The starting design is an antibody Fv, a heavy chain (HC) paired with a light chain (LC). Its target is a secretion system C-terminal sorting domain-containing protein from the Bacteroidota/Chlorobiota group; the sequence shown may be one domain of it. No binding measurements support what follows: structures and rankings alike are computed predictions. Residues are numbered sequentially along each chain, not by an antibody scheme.

Target sequence: MELTIPFAVEGSPQKCVIELRDLSSRPIHRVFQGICQPGVHTIQFNLRTLPQPLDAGIYLLSVEIGQQQETRLVQYMP

Starting design: VH: EVKLEESGGGLVQAGGSMKLSCVASGFTLSEYAINWVRQSPEKGLEWVAEIRRKAKGYATHYAESVKGRFSISRDDSRSTVYLQMNNLRAEDTGIYYCTRPDSRGTEFKVYWGQGTSVTVSS VL: DIVLTQSPASLAVSPGQRATISCRPSESDSSSSFSPMNWFQQKPGQPPKLLIYANSNRASGVPARFTGSGSGTDFSLNIHPMEEDDIAMYFCQQNHSDQKTFGGGTKLEIK

Modelled complex:
Amino acid sequence: MELTIPFAVEGSPQKCVIELRDLSSRPIHRVFQGICQPGVHTIQFNLRTLPQPLDAGIYLLSVEIGQQQETRLVQYMP
Amino acid sequence: EVKLEESGGGLVQAGGSMKLSCVASGFTLSEYAINWVRQSPEKGLEWVAEIRRKAKGYATHYAESVKGRFSISRDDSRSTVYLQMNNLRAEDTGIYYCTRPDSRGTEFKVYWGQGTSVTVSS
Amino acid sequence: DIVLTQSPASLAVSPGQRATISCRPSESDSSSSFSPMNWFQQKPGQPPKLLIYANSNRASGVPARFTGSGSGTDFSLNIHPMEEDDIAMYFCQQNHSDQKTFGGGTKLEIK
């Protein structure tokens, strides 16, 4: 399963952190970390490449851009 | 039908010990985490302990208020989870529930037993 | 350690009106802001029942008059229209990695 993760950076360059977590908010994998320029970005990530296989179910995707943060639900279906 | 049935509660003196049982039926216990949650009028609902499923190595976790005194364990061949409670205190008094959380977010339901009452006297 | 502060502790609402219950996690490290909020209903003499999971999703069989909202440090449960069947205790609940926390509860009554 491949995730497409769109996000936007406004104004100046911002630190961006994208992380996969379980439903208890335990970290699983840092998908991306870096400085992103202003504009629209898309990151692609294949869940099947993780070193530990995921069970089917719902996961959290934490998207942090500068001081803004959101959590997205991701359903994994093998 | 998924069912959880607690037993083993009762009256115990402070400093004493007690072991609770939670018998599971209607599902394969090894595939699920089990938690103990207690309830009292003074503190409301309070999570006590978790034992995770086989795929997570049966890892255990405890609330700070019980760490070092309580021990959660499971015997999947008997479909039973246990809570060993040592050095009991008055604040441990309450109804103890065995629960099966929806850890994977696939069922949208949490199962609870009817509870077993624990009273710790001075 | 995370504390979930519910308000009000007790609430009386007329049938057909709106009940709103608040839950606010204590501030800790930044990891607590990622945790979804769950809500439980407990009627007298019964164990709790899952009502809302992951902030705003209704559990199986829960009527649409129950809605959850919020994120970060401010969460709420809304009941509209209020019905007599909704008389119960309501608890918010969060998981923080290996720890689980309940709010202190809110008693909801008919006015």
């Amino acid at each position: 399963m491949e995730l497409t993760i769109p996000f936007a950076v406004e104004g100046s360059p911002q630190k961006c952190v994208i992380e996969l977590r379980d439903l208890s908010s335990r970290p699983i994998h840092r998908v991306f970390q870096g400085i992103c320029q202003p504009g629209v970005h898309t990151i692609q990530f294949n869940l099947r490449t993780l070193p530990q296989p995921l069970d089917a179910g719902i996961y959290l995707l934490s998207v942090e851009i500068g001081q803004q943060q959101e959590t997205r639900l991701v359903q994994y279906m093998p | 039908e998924v069912k959880l049935e607690e037993s083993g509660g009762g009256l115990v003196q402070a400093g004493g010990s007690m072991k609770l049982s939670c018998v599971a039926s209607g599902f394969t216990l090894s595939e699920y985490a089990i938690n103990w949650v207690r309830q009292s009028p003074e503190k409301g609902l309070e999570w006590v302990a978790e034992i995770r499923r086989k795929a997570k190595g049966y890892a255990t976790h405890y609330a700070e208020s019980v760490k070092g005194r309580f021990s959660i364990s499971r015997d999947d061949s008997r479909s039973t989870v246990y809570l060993q409670m040592n050095n009991l205190r008055a604040e441990d008094t309450g109804i103890y529930y065995c629960t099966r959380p929806d850890s994977r977010g696939t069922e949208f339901k949490v199962y609870w037993g009817q509870g077993t009452s624990v009273t710790v006297s001075s | 350690d995370i504390v979930l502060t519910q308000s009000p502790a007790s609430l009386a609402v007329s049938p057909g009106q709106r009940a709103t219950i608040s839950c606010r996690p204590s501030e800790s490290d930044s990891s607590s802001s990622f945790s979804p909020m769950n809500w439980f209903q407990q009627k007298p003499g019964q164990p709790p029942k899952l009502l809302i999971y992951a902030n705003s999703n209704r559990a199986s069989g829960v009527p649409a008059r129950f809605t959850g909202s919020g994120s970060g440090t401010d969460f709420s449960l809304n009941i509209h229209p209020m019905e007599e069947d909704d008389i119960a205790m309501y608890f918010c609940q969060q998981n923080h990695s290996d720890q689980k926390t309940f709010g202190g509860g809110t008693k909801l009554e008919i006015k």

The modelled binding site combines strand residues with two loops, one running from target Asp22 to Arg26 and the other around Asp55 and Ala56. Target Arg26 is a hub: HC Glu50 and LC Asp98 form salt bridges with it, while HC Arg52 sits near it with the same charge. HC Arg53 pairs with target Asp55. HC Arg104 joins target Ile58 backbone to backbone, and LC Ser97 does the same with target Ser24, its backbone also reaching Arg26. Elsewhere on the light chain, Ser33 hydrogen-bonds to target Gln69, Phe34 lies against Ser62 and Gln69, Pro36 meets Leu60, Ala54 meets Leu73, and Asn95 rests on Ser24.

Each design below changes the template, meaning the best-ranked design so far. At first, that is the starting design.

## Design 1: LC Ala54Val + LC Ser97His

This design ranks lower than the template in predicted binding, so the template stands. In CDR-L2, Val54 keeps Ala54's contact with target Leu73 and adds Leu60. In CDR-L3, Ser97 gives up its backbone hydrogen bonds to Ser24 and Arg26, and His97 only brushes that loop. HC Arg52 gains a salt bridge with target Asp22, but this doesn't rescue the ranking. Histidine's larger ring may fit poorly where serine sat, though the two mutations are not separated.

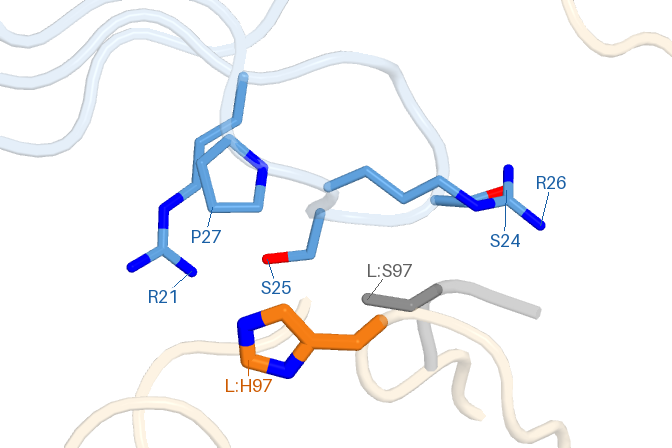
LC Ser97His beside target Ser24, Ser25 and Arg26, with the old side chain in gray, the new one in orange and target residues in blue. Only one of the repeated predictions is pictured each time, with dashes for its possible hydrogen bonds; a bond that most other predictions lack is treated as absent in the text.

## Design 2: HC Arg104Lys + LC Ser97Gly

Predicted affinity decreases greatly, and the template is kept. Before the change, HC Arg104 in CDR-H3 bonds to target Ile58 through its backbone, and LC Ser97 holds Ser24 and Arg26 the same way. The model finds no reliable placement for the new design, so its contacts can't be read. Lysine preserves arginine's positive charge, so a simple loss of charge can't be the reason; the contacts leave this result unexplained.

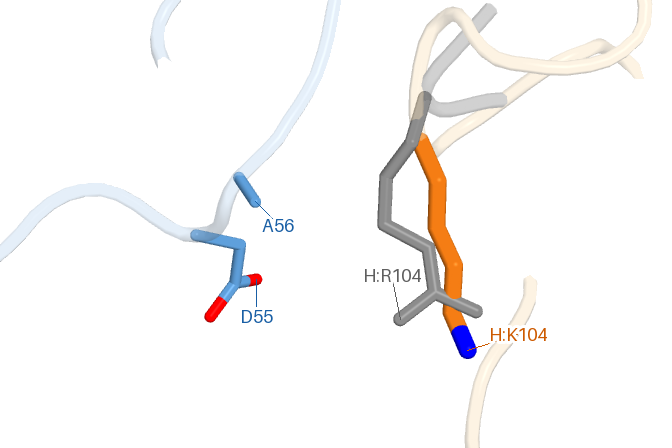
HC Arg104Lys, with target Asp55 and Ala56 nearby.

## Design 3: HC Arg104Phe + HC Phe108Asp + LC Ser33Gly + LC Phe34Trp

This is a far poorer predicted binder than the template, which carries on unchanged. In the template, HC Phe108 lightly touches target Ile58, LC Ser33 hydrogen-bonds to Gln69, and LC Phe34 lies against Ser62 and Gln69. No trustworthy pose emerges for the variant. One plausible contributor is HC Asp108, which puts a charge beside greasy Ile58, but four mutations arrive together and none can be singled out.

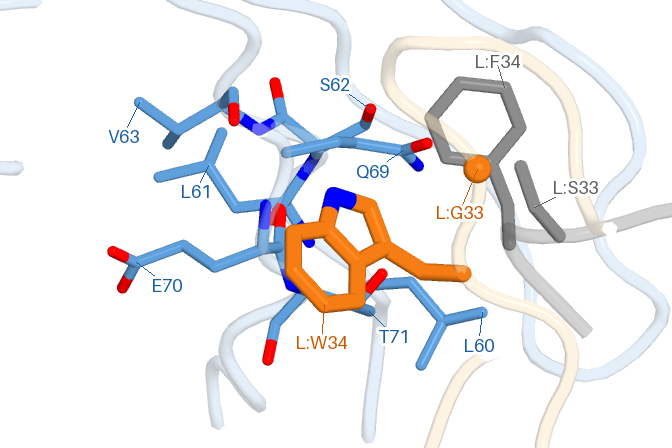
LC Phe34Trp and LC Ser33Gly near target Ser62 and Gln69, with the variant laid onto the earlier design's pose.

## Design 4: HC Arg52Tyr + LC Ala54Leu

The pair is computed to be unfavorable, scoring below the template, which is retained. In CDR-H2, Arg52 sits near target Arg26 with a matching charge; Tyr52 removes that repulsion and hydrogen-bonds to Arg26. In CDR-L2, Leu54 keeps the contact with Leu73 and adds Leu23. Both sites look improved on paper, yet the ranking drops, and the listed contacts don't say why.

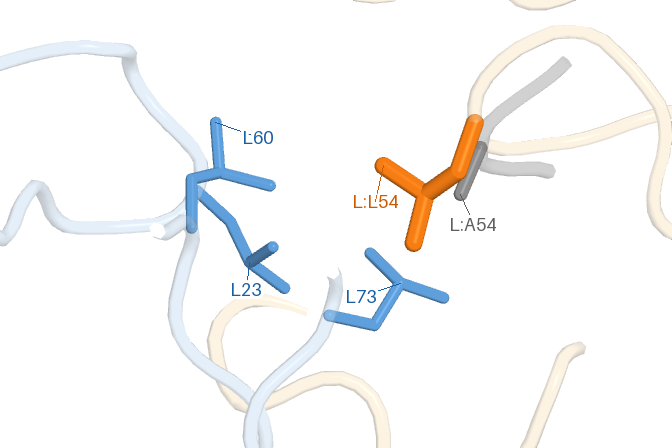
LC Ala54Leu among target Leu23, Leu60 and Leu73.

## Design 5: HC Ser103Met + LC His96Tyr

Predicted affinity falls a long way, and neither mutation is carried forward. Both original residues make only faint contact: HC Ser103 in CDR-H3 with target Leu23, and LC His96 in CDR-L3 with Ser24. The new pose is too uncertain to interpret. Both replacements are bulkier, so crowding is a reasonable inference, but the model can't confirm it or assign it to one chain.

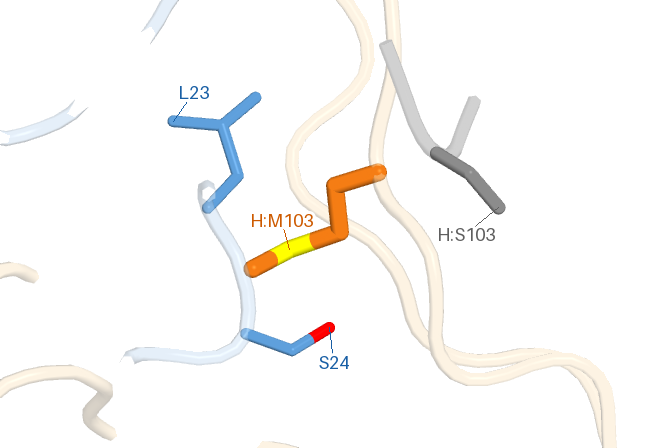
HC Ser103Met beside target Leu23 and Ser24.

## Design 6: HC Arg52Glu + LC Ser97Asp

The design ranks far lower than the template, which remains in place. Here two acids are introduced near target Arg26, where HC Arg52 has a like charge and LC Ser97 bonds through its backbone. Opposite charges should attract, so the idea looks sensible on paper. However, the model offers no dependable pose, and nothing shows that either acid reaches Arg26. The reason for the drop stays open.

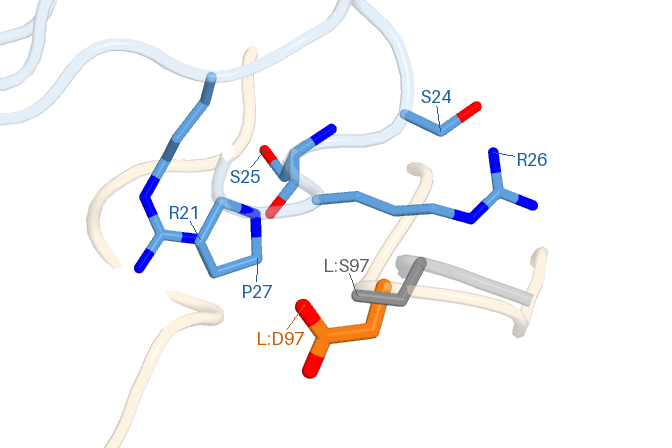
LC Ser97Asp near target Ser24, Ser25 and Arg26.

## Design 7: LC Phe34Glu + LC Asn57Tyr

Against the template, this is a much poorer predicted binder, and the template is unchanged. LC Phe34 in CDR-L1 rests on target Ser62 and Gln69, while LC Asn57 in CDR-L2 only skims Leu73. The variant's placement is unreliable, so no new contacts can be claimed. Glutamate lacks the broad aromatic face that phenylalanine lays on this patch, which may hurt, though Tyr57 could be equally responsible.

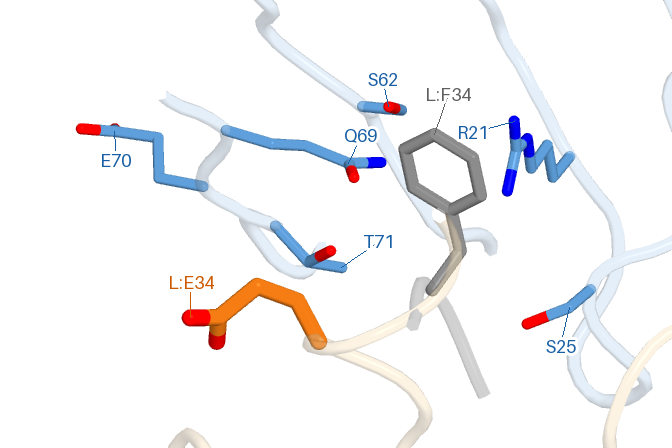
LC Phe34Glu, with target Ser62 and Gln69 among the residues shown.

## Design 8: HC Arg52Ser + LC Ser33Tyr + LC Asn95Gln + LC His96Leu

This combination scores below the template in predicted binding, and the template stays. HC Ser52 has no steady contact with the target, and neither does LC Leu96. LC Tyr33 exchanges a hydrogen bond to target Gln69 for surface contact, while LC Gln95 keeps its place on Ser24 and adds a hydrogen bond. Around them, HC Ser103 takes over the backbone link to Ile58 from HC Arg104, and LC Ala54 loses Leu73. With gains and losses mixed, no single mutation explains the result.

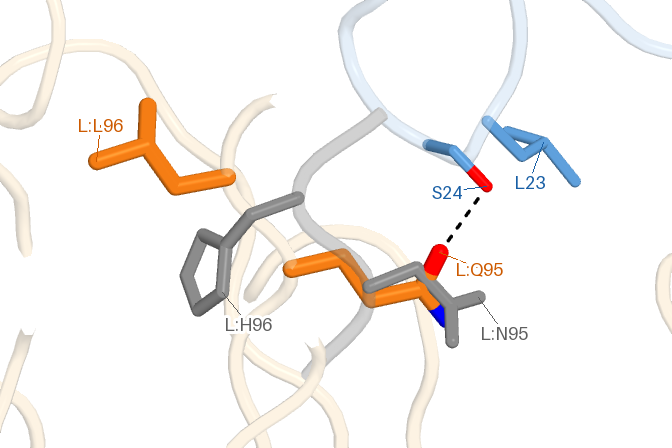
LC Asn95Gln and LC His96Leu beside target Leu23 and Ser24.

## Design 9: HC Phe108Leu + LC Phe34Ser

Predicted binding is far weaker than the template's, so both phenylalanines stay. HC Phe108 lightly touches target Ile58, and LC Phe34 covers part of Ser62 and Gln69. The new complex has no clear predicted arrangement. Each mutation removes an aromatic ring, and losing that surface is a likely contributor, but the design can't tell us which ring matters more.

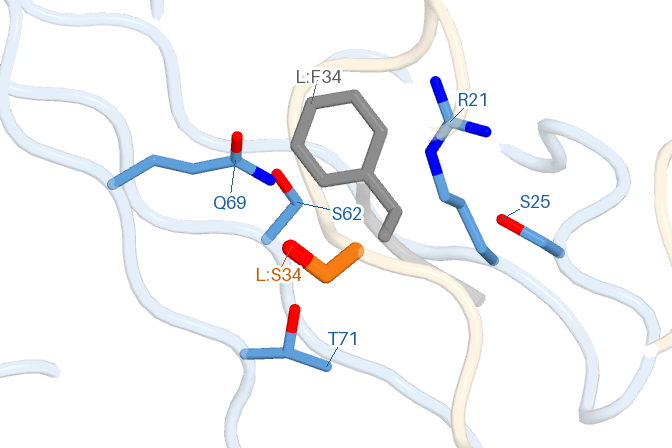
LC Phe34Ser near target Ser62 and Gln69, with the variant laid onto the earlier design's pose.

## Design 10: HC Gly105Lys + LC Phe34Gly

The model ranks this design far below the template, which continues unaltered. HC Gly105, in CDR-H3, lightly touches target Leu23 and Ile58; Lys105 brings length and positive charge to those hydrophobic neighbors. On the light chain, Gly34 leaves no side chain to cover Ser62 and Gln69. Either change could plausibly hurt, but the predicted pose is too unsure to separate them.

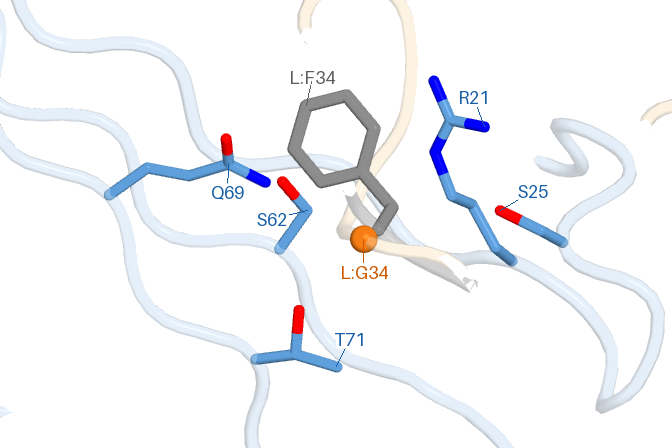
LC Phe34Gly near target Ser62 and Gln69, with the variant laid onto the earlier design's pose.

## Design 11: LC Ala54Val + LC Asn95Arg

Predicted affinity decreases sharply, leaving the template as it was. LC Ala54 meets target Leu73, and LC Asn95 rests on Ser24. Where they go after mutation is unclear, because the model doesn't commit to a pose. Arg95 adds positive charge to a loop that already works around target Arg26, so repulsion is a possible cause. Val54 also appeared in Design 1, but its effect has not been isolated in either design.

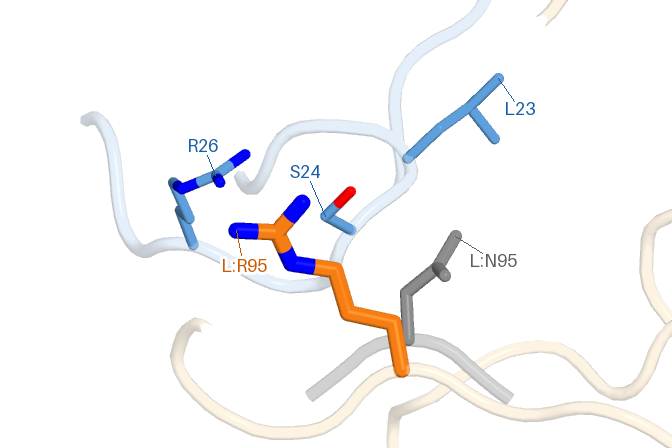
LC Asn95Arg near target Leu23, Ser24 and Arg26, with the variant laid onto the earlier design's pose.

## Design 12: LC Ser32Gly + LC Ser33Arg + LC Asn95Ser + LC Ser97Gly

This design ranks higher than the template, and all four mutations carry forward. In CDR-L1, Ser33 had a hydrogen bond to target Gln69; Arg33 instead forms a salt bridge with Glu19 and lies against Arg21, despite like charges at Arg21 and Arg30. Gly32 grazes Gln69. In CDR-L3, Ser95 still rests on Ser24, and Gly97 keeps both backbone hydrogen bonds of Ser97.

The pose also shifts: HC Ser103 reaches Leu23 and takes over the backbone bond to Ile58 from HC Arg104, while HC Thr106 meets Gln75. The new charge pairing with Glu19 is a likely help, but the four mutations share the credit.

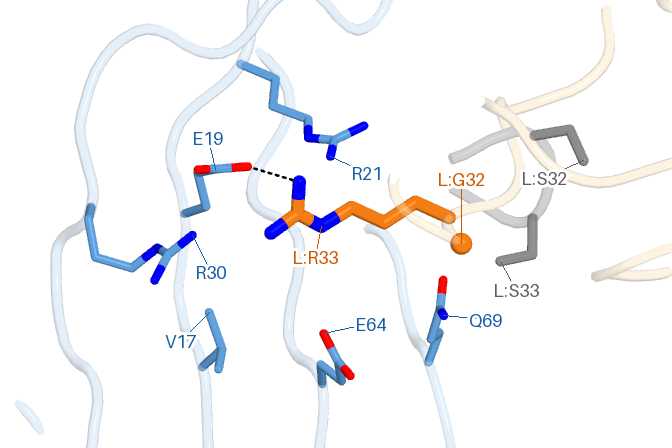
LC Ser33Arg and LC Ser32Gly near target Glu19, Arg21 and Gln69, with the old binder laid onto the new pose.

## Design 13: HC Glu50Gln + HC Arg52Trp + LC Asn57Tyr + LC Gly97His

Compared with the new template, Design 12, this is a far poorer predicted binder, so none of its mutations is kept. In the template, HC Glu50 forms a salt bridge with target Arg26, HC Arg52 pairs with Asp22, LC Asn57 touches Leu73, and LC Gly97 bonds through its backbone to Ser24 and Arg26. The variant has no dependable pose. Neutral Gln50 and Trp52 cannot keep those two charge pairings, a plausible cause among four changes.

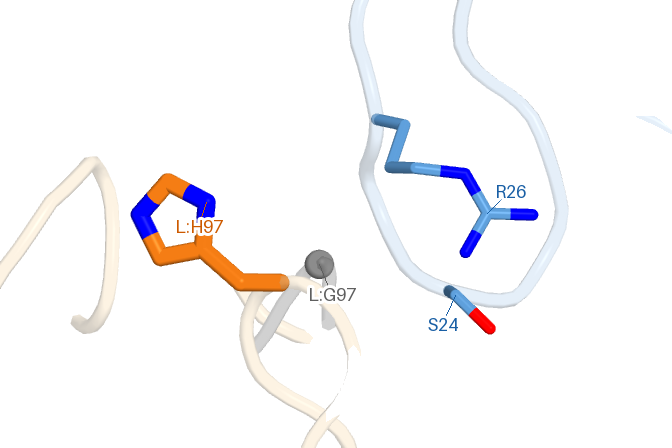
LC Gly97His beside target Ser24 and Arg26.

## Design 14: HC Arg53Trp + HC Thr106Val + LC Phe34Leu + LC Ser35Gly

The computed ranking is far lower, and Design 12 remains the template. HC Trp53 loses Arg53's salt bridge with target Asp55, and HC Val106 no longer meets Gln75. LC Leu34 swaps a faint touch on Gln69 for a backbone hydrogen bond to Ser25; Gly35 still grazes Ser25, as Ser35 did. The pose moves, costing LC Asn57 its contact with Leu73 and LC Gly97 its bond to Ser24. The missing charge pair at Asp55 probably contributes, but the damage is spread widely.

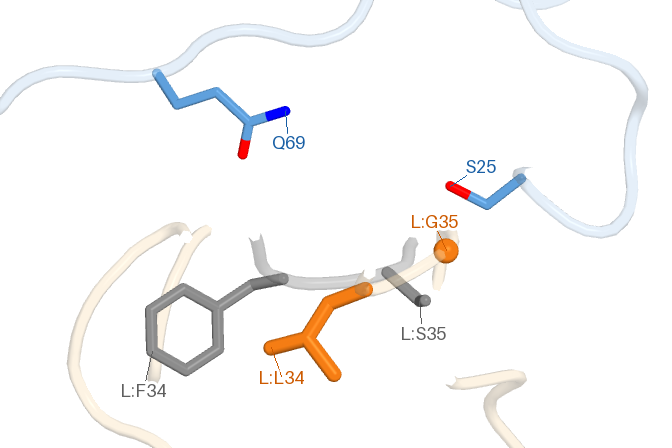
LC Phe34Leu and LC Ser35Gly near target Ser25 and Gln69.

## Design 15: LC Ser35Ala + LC Ser95Asp

Predicted affinity increases, and both mutations join the template. Ala35 touches target Ser25 as faintly as Ser35 did. The visible change is in CDR-L3: Ser95 only rested on Ser24, whereas Asp95 stays there, adds a hydrogen bond to Ser24, and bonds to Ser25 through its backbone. LC Arg33 also settles against Gln69. A polar, acidic side chain seems to suit this serine pair, although Ala35 can't be excluded as a contributor.

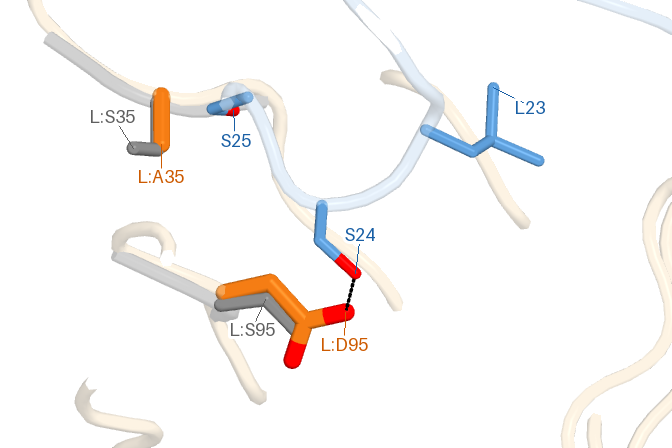
LC Ser95Asp and LC Ser35Ala near target Ser24 and Ser25.

## Design 16: LC Gly32Ser + LC Phe34Thr + LC Asp95Ser + LC Asp98Phe

Measured against Design 15, now the template, this set is computed to be strongly unfavorable and is dropped. Ser32 loses Gly32's backbone bond to target Gln69. Thr34 leans on Gln69 and hydrogen-bonds to Arg21, but Ser95 loses both hydrogen bonds made by Asp95. Phe98 still covers Arg26 without the salt bridge that Asp98 supplied. HC Glu50 also releases Arg26, and LC Asp29 releases Arg21. The loss of charge pairing offers a reasonable explanation, shared across several sites.

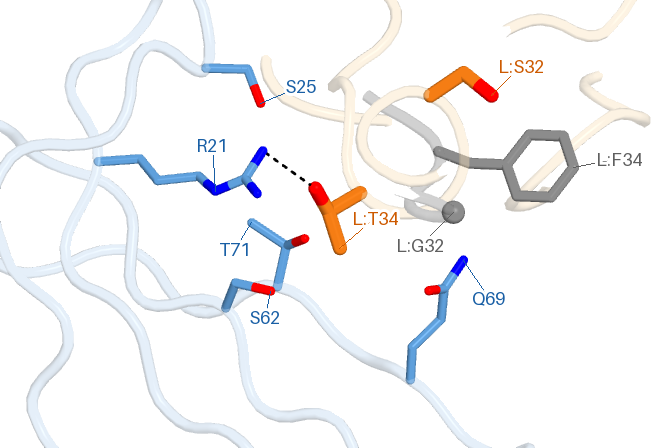
LC Phe34Thr and LC Gly32Ser, with target Arg21 and Gln69 among the residues shown.

## Design 17: LC Arg33Ser + LC Gly97Ser

This design scores below the template in predicted binding, so Design 15 stands. Both mutations restore the starting side chains. Arg33 had salt bridges with target Glu19 and Glu64, a hydrogen bond to Ser62 and contact with Gln69; Ser33 manages only slight touches. Ser97 keeps the same backbone bonds as Gly97. Elsewhere, LC Asp95 loses its backbone bond to Ser25. Losing Arg33's charge pairs is the likelier cause, though the two mutations were made together.

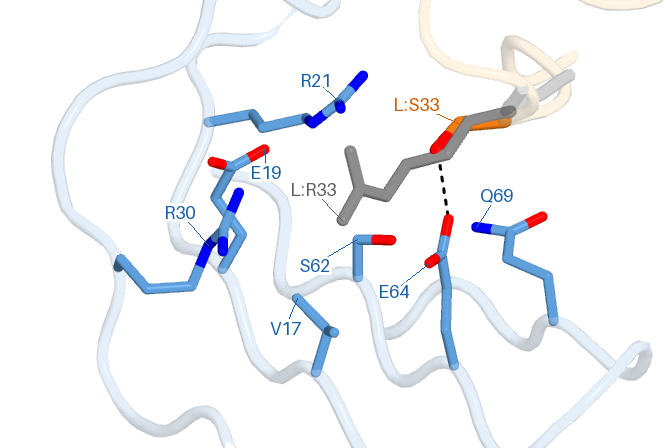
LC Arg33Ser near target Glu19, Arg21, Glu64 and Gln69.

## The best-ranked design

Design 15 is the overall best, ranking far higher than the starting design in predicted binding. It carries LC Ser32Gly + LC Ser33Arg + LC Ser35Ala + LC Asn95Asp + LC Ser97Gly, with the heavy chain unchanged.

Final design: VH: EVKLEESGGGLVQAGGSMKLSCVASGFTLSEYAINWVRQSPEKGLEWVAEIRRKAKGYATHYAESVKGRFSISRDDSRSTVYLQMNNLRAEDTGIYYCTRPDSRGTEFKVYWGQGTSVTVSS VL: DIVLTQSPASLAVSPGQRATISCRPSESDSSGRFAPMNWFQQKPGQPPKLLIYANSNRASGVPARFTGSGSGTDFSLNIHPMEEDDIAMYFCQQDHGDQKTFGGGTKLEIK

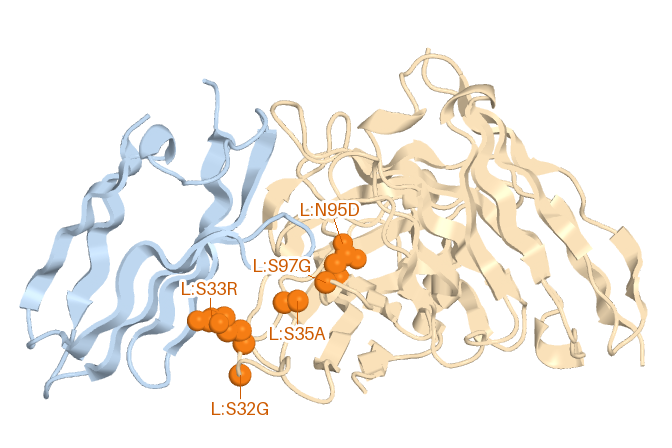
The whole final complex, with the target in pale blue, the binder in pale orange and the side chains that differ from the start as orange spheres.

## What this target wants from a binder

The predictions favor matching charges around the target's arginines and acids. At target Arg26, acids at HC 50 and LC 98 form the salt bridges; designs that replaced either ranked far lower, always alongside other mutations. Arginine suits HC 53, facing Asp55, and HC 52, which pairs with Asp22 in the final model. Every replacement tried at HC 52 came in a lower-ranked design.

LC 33 favors a long, positive side chain that can reach Glu19 and Glu64. Serine, glycine and tyrosine there all appeared in lower-ranked designs. At LC 95, aspartate is the best-supported choice beside Ser24 and Ser25, while arginine looks risky. LC 97 works mainly through its backbone, so a small residue seems wise: glycine sits in the best design, whereas histidine and aspartate came with drops.

The hydrophobic patch at Leu23 and Ile58 appears to favor serine at HC 103 and phenylalanine at HC 108. Phenylalanine is also the safest choice at LC 34, where six different replacements all coincided with large drops. Near Leu73, the predictions favor keeping alanine at LC 54 and asparagine at LC 57, since larger residues brought no gain.

Most of these mutations were tested in combination, so each preference is a lead rather than a rule. An added contact alone is also a weak guide: several designs gained contacts and still ranked lower.